# Designing a minibinder for a mite lipocalin-domain protein

The target is a lipocalin/cytosolic fatty-acid binding domain-containing protein from Acariformes.

Target sequence: MKFVLITAILCYLQTSSLAQRFVSGPCPVIDPPENFQKQKFFGHWIETEKTPSMFDLMMRCMTVEYSDDKDGSIDVAVKGVSLGGIPVSISGDGLIQDINRAGFYNVRYGLGMPMQGTQVTVVDTDYNEYALIYSCTNSLLSGLFHSEYIWLLSRDGSLSNPTRQNIYEKLDNLKINRSGLQLSDRTGCPSNVTREGDADLAAVQTTQLPIVQ

Starting minibinder: DRERRRRARRVIRAIERIARRLERRVDAGDPGMDLQEIELFAAVAIEILRKHIARAGDDDDEIVRALRRLERRFQRVLRRLARLKRRVARRLR

Computed backbone of the complex, before any changes:
Amino acid sequence: MKFVLITAILCYLQTSSLAQRFVSGPCPVIDPPENFQKQKFFGHWIETEKTPSMFDLMMRCMTVEYSDDKDGSIDVAVKGVSLGGIPVSISGDGLIQDINRAGFYNVRYGLGMPMQGTQVTVVDTDYNEYALIYSCTNSLLSGLFHSEYIWLLSRDGSLSNPTRQNIYEKLDNLKINRSGLQLSDRTGCPSNVTREGDADLAAVQTTQLPIVQ
Amino acid sequence: DRERRRRARRVIRAIERIARRLERRVDAGDPGMDLQEIELFAAVAIEILRKHIARAGDDDDEIVRALRRLERRFQRVLRRLARLKRRVARRLR
């Protein structure tokens, strides 16, 4: 009884603070590069490194497609493979927040219901090899709390150690907390394998699911 | 195949525990919640679950029934989030 109550209290406290990368205050303003050229940025990107997010619970082998949409908005398609091996694509519209900062936009995903937007900044990119993406979501009570996420994207699926170190240095200079960054496990992602019929939920170990602590 | 089904059941139960915890947090109105992330997670989960259910067909299978239960739990999370948002909006007026 007393042991069970203590365990329940600890689980509650952990679920309130750890699962969502919770930070006090509003989302910071992180600027994209001056002269960001969105047309060069568009196309296919492969996730190679990221901070944990709730997307990771349901999808692997993440890629992102960017293209022009509707009068200068950005069409965002987040693609991956579900835990059961089914291809999944989640589409969103990126509304540019400032015409002079085209690499700063708000994404709303179309999932059959209205969704609040997520702030996204292309922090740095050379267009041909890597992109550093920062995403931030304010709490419902705007300005009190926020959650932040980092993605390192690659055109070909890998980033060299020198390139990663340069990106880490950029994050440090911007005072963006990168302690949660981890390499994306792309083992068995579709390239040389017929996968849709062969994957299942059993491939996911329960210890790999985020414990809400 | 038997082992695959056991692993699937374990994964489904773990996700169900997460959904139940999210439901309780939304009901309690925890001000530290990232409601946008919870909403996005639940919506994505529903879409993925629907695809798995459709692929599995309409069999009276234990796994399919568990996937349906999970879908209903995430739908409840979304409904409770909608109520919470309305409650917060009224208090700010």

All structures here, and all judgments of whether a change raises, lowers or preserves binding, are computed rather than measured.

## The central helix and its flanks

The first variant is His52Ser/Leu78Lys. His52, on binder helix 2, hydrogen-bonds to target Ser82 and lies against Gly84 and Ile86; Leu78, on helix 3, touches target Met113. This variant is predicted to bind less tightly than the starting design, which remains the incumbent. Ser52 only grazes the target and Lys78 makes no lasting contact, so either change could be responsible.

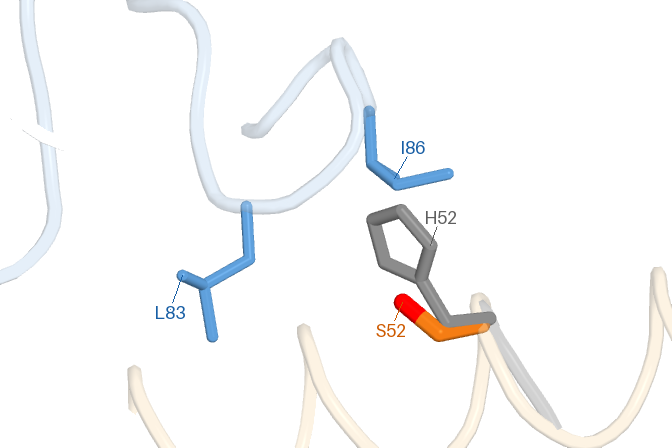
His52Ser near target Leu83 and Ile86, with the old side chain gray, the new one orange and target residues blue. Throughout, dashed lines are the polar contacts of just the one model drawn; a bond that most other predictions lack is treated as absent in the text.

In Arg4Ala/Gly32His/Val44Leu, Arg4 starts free of the target, loop residue Gly32 brushes target Gln20 and Phe22, and Val44 meets Phe55 and Ile90. The changes leave predicted binding about as is, and are dropped. His32 reaches target Phe145 and Leu44 adds Met59, without net benefit.

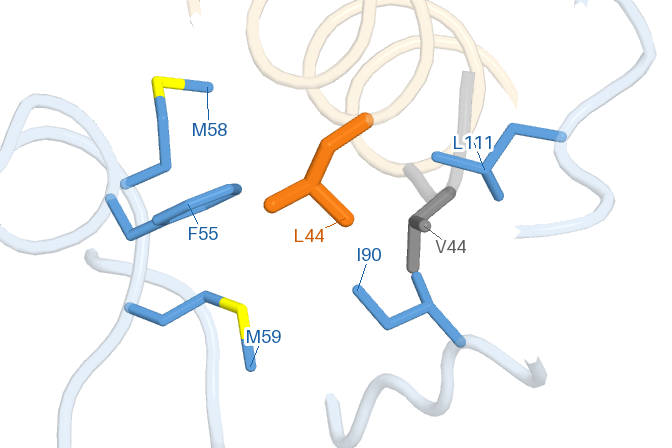
Val44Leu among target Phe55, Met59 and Ile90.

Leu40Lys replaces a helix 2 residue nestled against target Phe55, Tyr109 and Met115. In silico, it should lower affinity. Lys40 keeps Phe55 and hydrogen-bonds to Thr118, but loses Tyr109 and Met115. A polar bond probably cannot repay the cost of placing a charge among hydrophobic side chains.

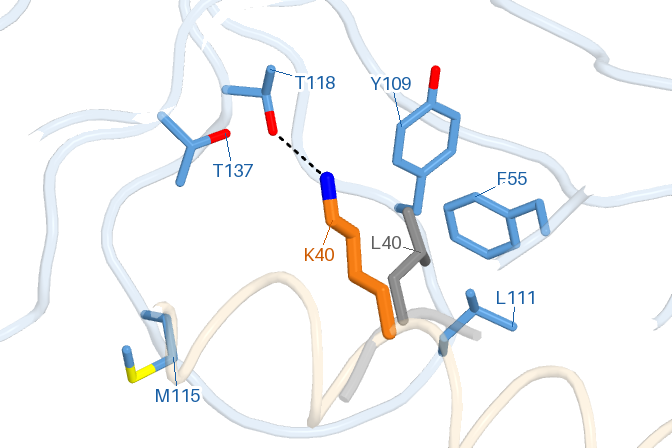
Leu40Lys beside target Phe55, Tyr109, Met115 and Thr118.

Arg10His alters a helix 1 residue that only skims target Thr206. Binding is predicted to be essentially unchanged, and the incumbent stays. His10 has no steady partner, suggesting that this position contributes little.

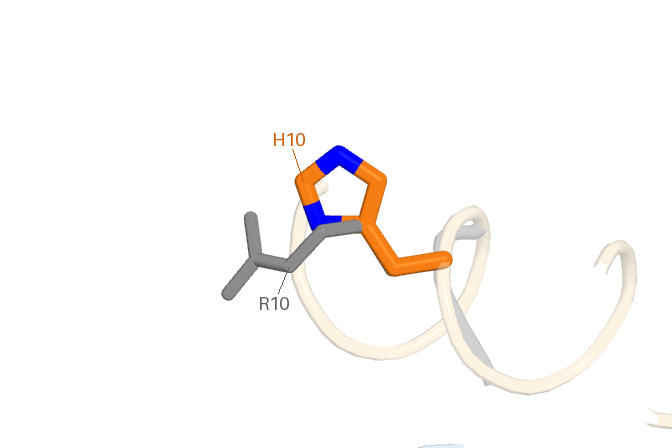
Arg10His, with no target residue near enough to draw.

Leu78His changes the helix 3 residue resting on target Met113. Taken alone, this variant is expected to bind more tightly, and it becomes the incumbent. His78 keeps Met113, while in a shifted pose binder Phe41, Ala43 and Ile46 gain target Phe55, Met115 and Met113, respectively. The benefit may come from this reseating of helix 2, although binder Gln36 loses target Gln116.

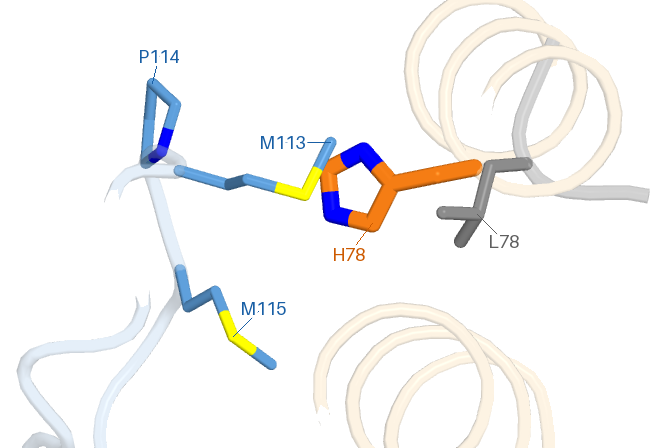
Leu78His next to target Met113, Pro114 and Met115.

## The patch around target Met58 and Val88

Arg10Lys/Ile48Leu pairs a residue clear of the target with Ile48, which contacts target Met58, Met59, Ser82 and Val88. The pair greatly weakens predicted binding. Leu48 loses Ser82, the pose moves, and binder Leu40 leaves target Tyr109. Since position 10 tolerates histidine and Lys10 engages nothing, leucine's different branching is the likelier cause, though it is not tested alone.

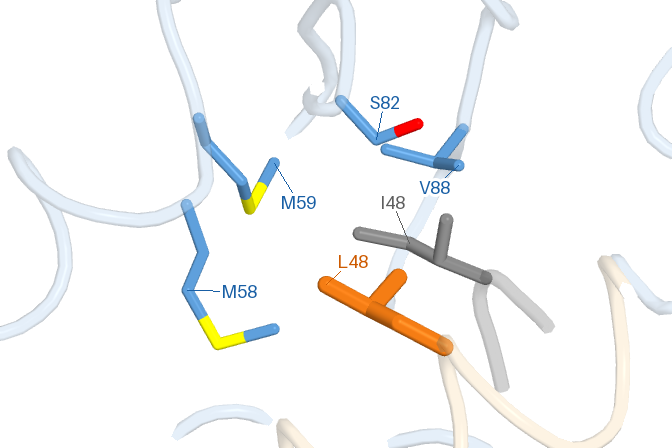
Ile48Leu among target Met58, Met59, Ser82 and Val88.

In Ile15Met/Lys51Met, Ile15 of helix 1 initially touches target Met58, and Lys51 of helix 2 lies along Ile86 and Val88. In silico, affinity should hardly alter, so neither change is kept. Met15 adds target Leu83 while Met51 gives up Ile86, and the effects may cancel.

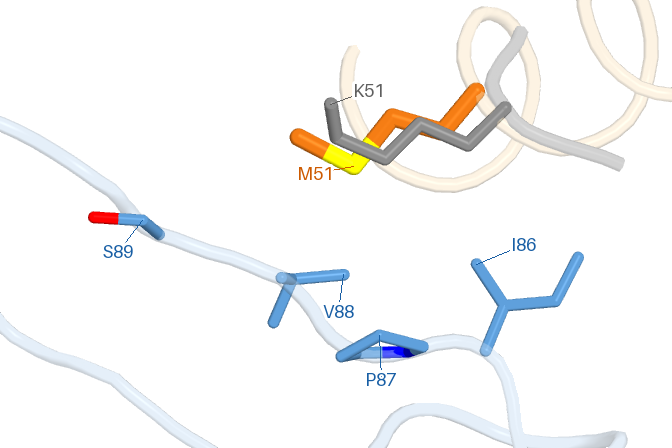
Lys51Met beside target Ile86 and Val88.

## The segment from target Leu111 to Gln116

Ala43Val/Lys85Glu alters two helices. Ala43 sits against target Leu111 and Met115; Lys85 hydrogen-bonds to target Gln116 and touches Leu140. The predicted result is a poorer binder than the incumbent. Val43 meets Gly110 and Met113 instead, Glu85 retains only Leu140, and helix 1 loses contact with target Leu57 and Met58. Either added bulk at 43 or the lost bond at 85 could explain this.

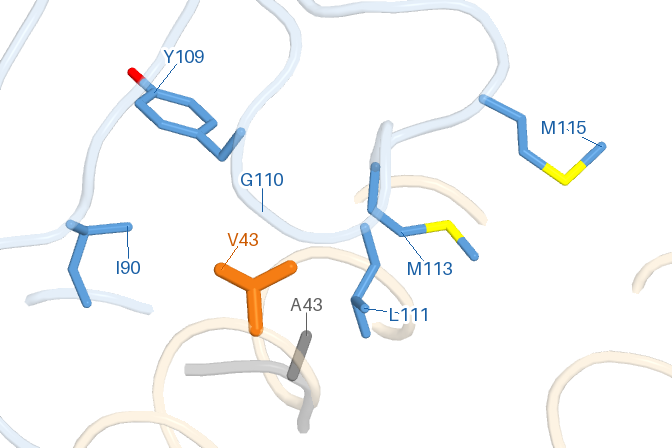
Ala43Val near target Gly110, Leu111, Met113 and Met115.

## The target's Ser82 to Val88 edge and the binder's loop

His52Ser now appears by itself. In the incumbent, His52 hydrogen-bonds to target Ser82 and the Leu83 backbone, and rests on Gly84 and Ile86. This variant is predicted to bind far less tightly. Ser52 preserves only the Ser82 bond, so the ring's reach and packing seem to matter more than that bond.

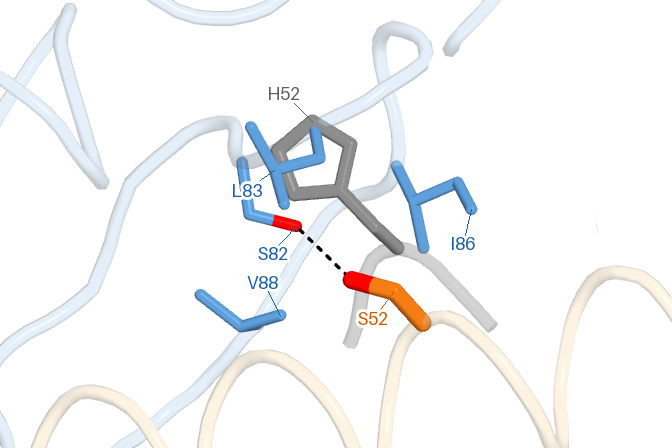
His52Ser beside target Ser82, Leu83 and Ile86.

Gly32His/Lys51Leu changes a loop glycine that now has no stable partner and the lysine lying on target Ile86 and Val88. It strengthens predicted binding and becomes the incumbent. His32 contacts target Leu18 and Phe145, while Leu51 keeps both hydrophobic partners without carrying a charge. Both changes are plausible contributors, although His32 brought no net gain in its earlier combination. The bond from binder His52 to target Ser82 disappears, again suggesting it is dispensable.

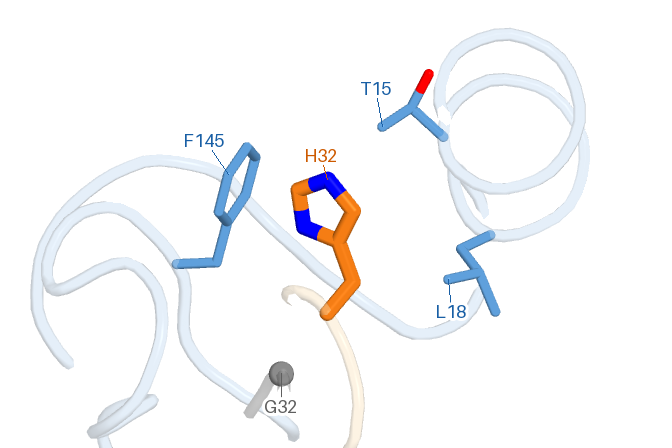
Gly32His near target Leu18 and Phe145.

Leu35Gln/Glu39Asp acts early in helix 2, where Leu35 currently lacks a firm contact and Glu39 touches target Met115. In silico, it should lower affinity sharply. Gln35 grazes target Gln116 and Asp39 retains Met115, so the contacts explain little. Aspartate's weaker helix propensity may contribute.

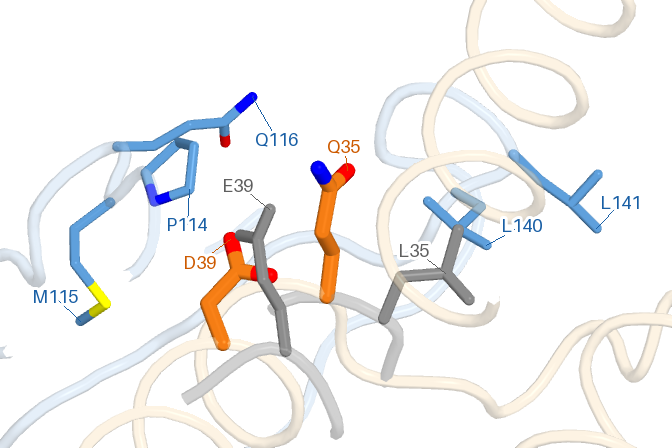
Leu35Gln/Glu39Asp near target Met115, Gln116 and Leu140.

Ala45Lys/Leu51Tyr enlarges Ala45, which faces target Met58, and Leu51, which covers Ile86 and Val88. The variant is predicted to be a much poorer binder. No reliable bound arrangement emerges, so new contacts cannot be assigned. Crowding at either site is conceivable.

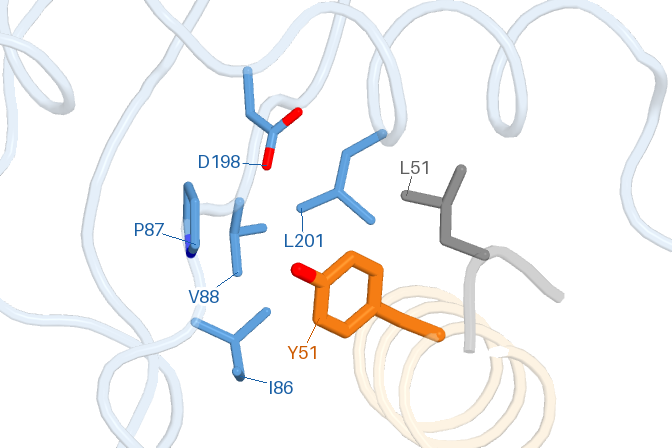
Leu51Tyr near target Ile86, Pro87 and Val88.

## The region around target Met54 and Tyr149

In Glu37Gln/Ala54Glu/Arg68Glu, only Glu37 starts with steady contacts: it touches target Ser53, Met54 and Tyr149, hydrogen-bonding to Tyr149 and the Met54 backbone. The variant is expected to bind about as tightly as the incumbent, which stays. Gln37 preserves both bonds, suggesting that the negative charge is unnecessary, and the new glutamates remain off the interface.

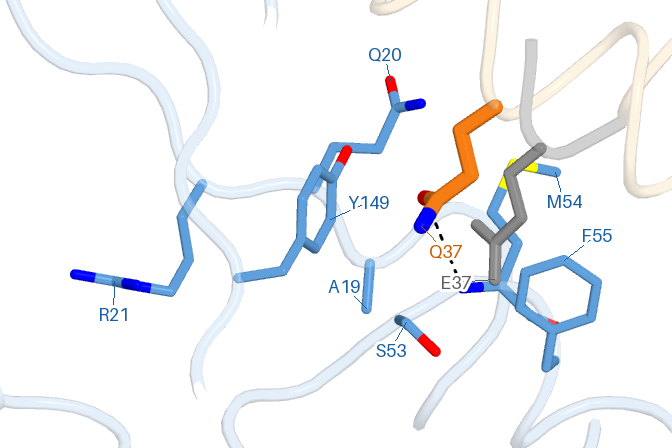
Glu37Gln beside target Ser53, Met54 and Tyr149.

Asp34Leu/Leu40Phe replaces the loop aspartate that hydrogen-bonds to target Ser147 and Tyr149, and the leucine against Phe55, Tyr109 and Met115. It severely weakens predicted binding. Leu34 merely touches target Phe22. Phe40 adds Met54 and Leu111, but binder Glu37 loses its bonds as the pose shifts. Extra hydrophobic contact apparently cannot replace this polar network, whichever change does more harm.

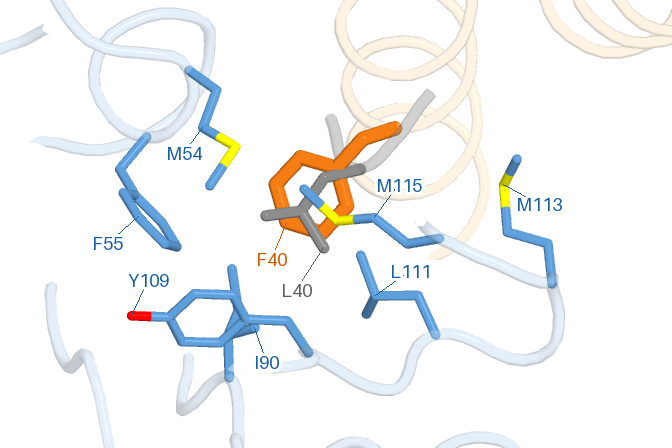
Leu40Phe among target Met54, Phe55, Tyr109, Leu111 and Met115.

In Leu22Tyr/Pro31Met/Ile38Val, the original Leu22 brushes target Met54, Ile38 presses against it, and Pro31 skims Ser139 and Leu141. In silico, affinity should fall steeply. Tyr22 gains a hold on Met54, but Val38 loses it, and Met31 only grazes target Leu140 and Leu141. A loosened loop or altered packing around Met54 may be responsible.

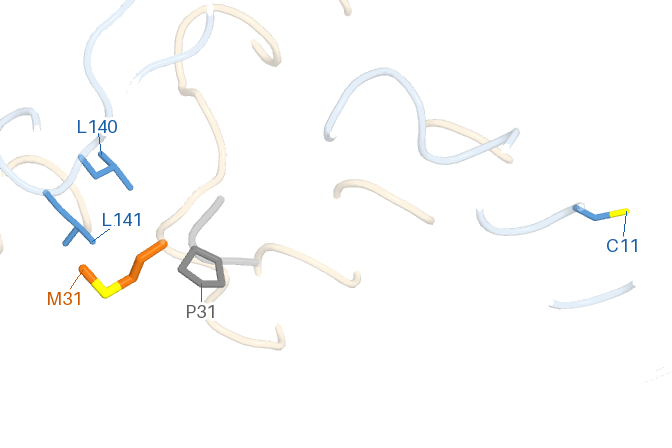
Pro31Met near target Leu140 and Leu141.

## The interface rim and helix 2

Arg25Tyr/His32Val/Arg55Trp involves the unengaged Arg25, His32 against target Leu18 and Phe145, and Arg55, which bonds to the target Gly84 backbone and touches Ile86. Binding is predicted to stay much the same, and the changes are dropped. Tyr25 bonds to target Gln20, Val32 meets Phe22 and Phe145, and Trp55 keeps only Ile86. Gains and losses seem to balance.

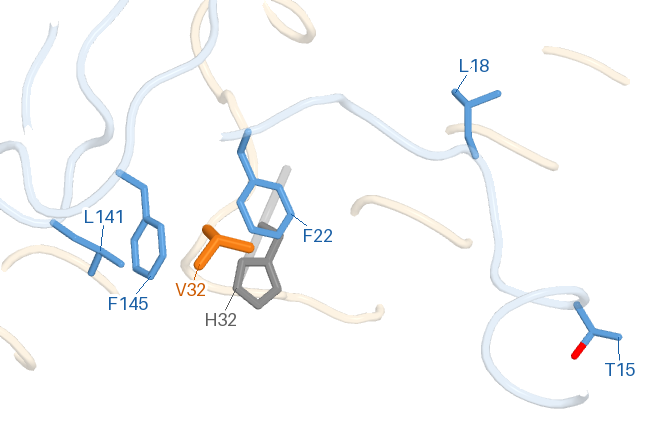
His32Val near target Leu18, Phe22 and Phe145.

Leu35Val/Glu37Gln/Glu47Lys changes the unengaged Leu35, Glu37 with its bonds to target Tyr149 and the Met54 backbone, and Glu47, which just reaches target Leu111. This variant is predicted to bind more tightly, and it becomes the incumbent. Val35 contacts target Leu140, and Gln37 keeps its bonds while adding Phe55. Lys47 lies along target Val88 and Leu111, bonds to the Ser89 backbone and forms a salt bridge with Glu196. Because Glu37Gln earlier belonged to a neutral variant, Lys47 and Val35 are the likelier contributors, but neither is isolated.

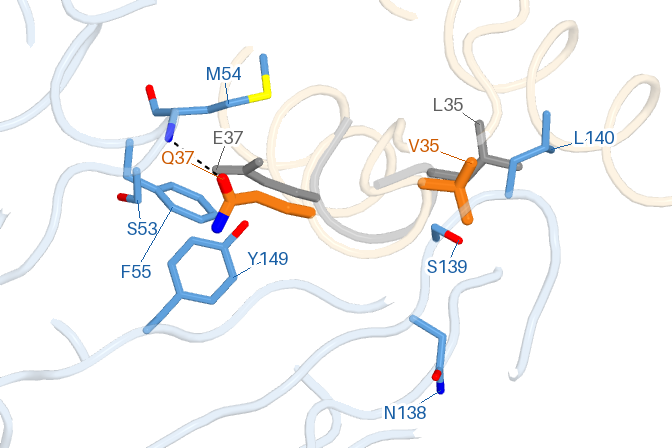
Glu37Gln/Leu35Val near target Met54, Phe55, Leu140 and Tyr149.

## What the target wants

The best design carries Gly32His/Leu35Val/Glu37Gln/Glu47Lys/Lys51Leu/Leu78His. It is predicted to bind far better than the start, with a confidently modelled interface.

Final sequence: DRERRRRARRVIRAIERIARRLERRVDAGDPHMDVQQIELFAAVAIKILRLHIARAGDDDDEIVRALRRLERRFQRVHRRLARLKRRVARRLR

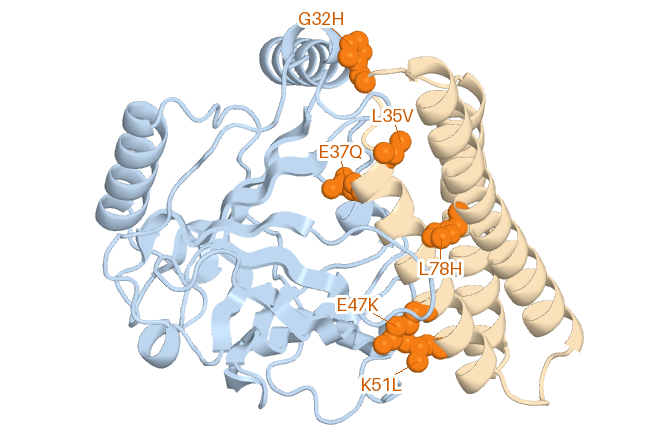
The final complex, with the target pale blue, the binder pale orange and changed side chains as orange spheres.

The predictions favor a hydrophobic face on binder helix 2, with Leu40, Phe41, Val44 and Ile48 covering target Met54, Phe55, Met58, Val88, Ile90 and Tyr109. Small residues at binder positions 43 and 45, isoleucine at 38 and leucine at 51 accompany the best results.

Around that face, they favor hydrogen-bonding side chains at 34 and 37 toward target Tyr149, His52 against target Gly84 and Ile86, and His78 beside target Met113. The best design also places Lys47 near target Glu196, Val35 on target Leu140 and His32 on target Phe145.

The clearest things to avoid, each tested alone, are lysine at 40 and serine at 52. Combined changes also caution against leucine at 34 or 48, phenylalanine at 40, and enlarging 43 or 45. Additional contacts are not enough when the existing packing and hydrogen bonds give way.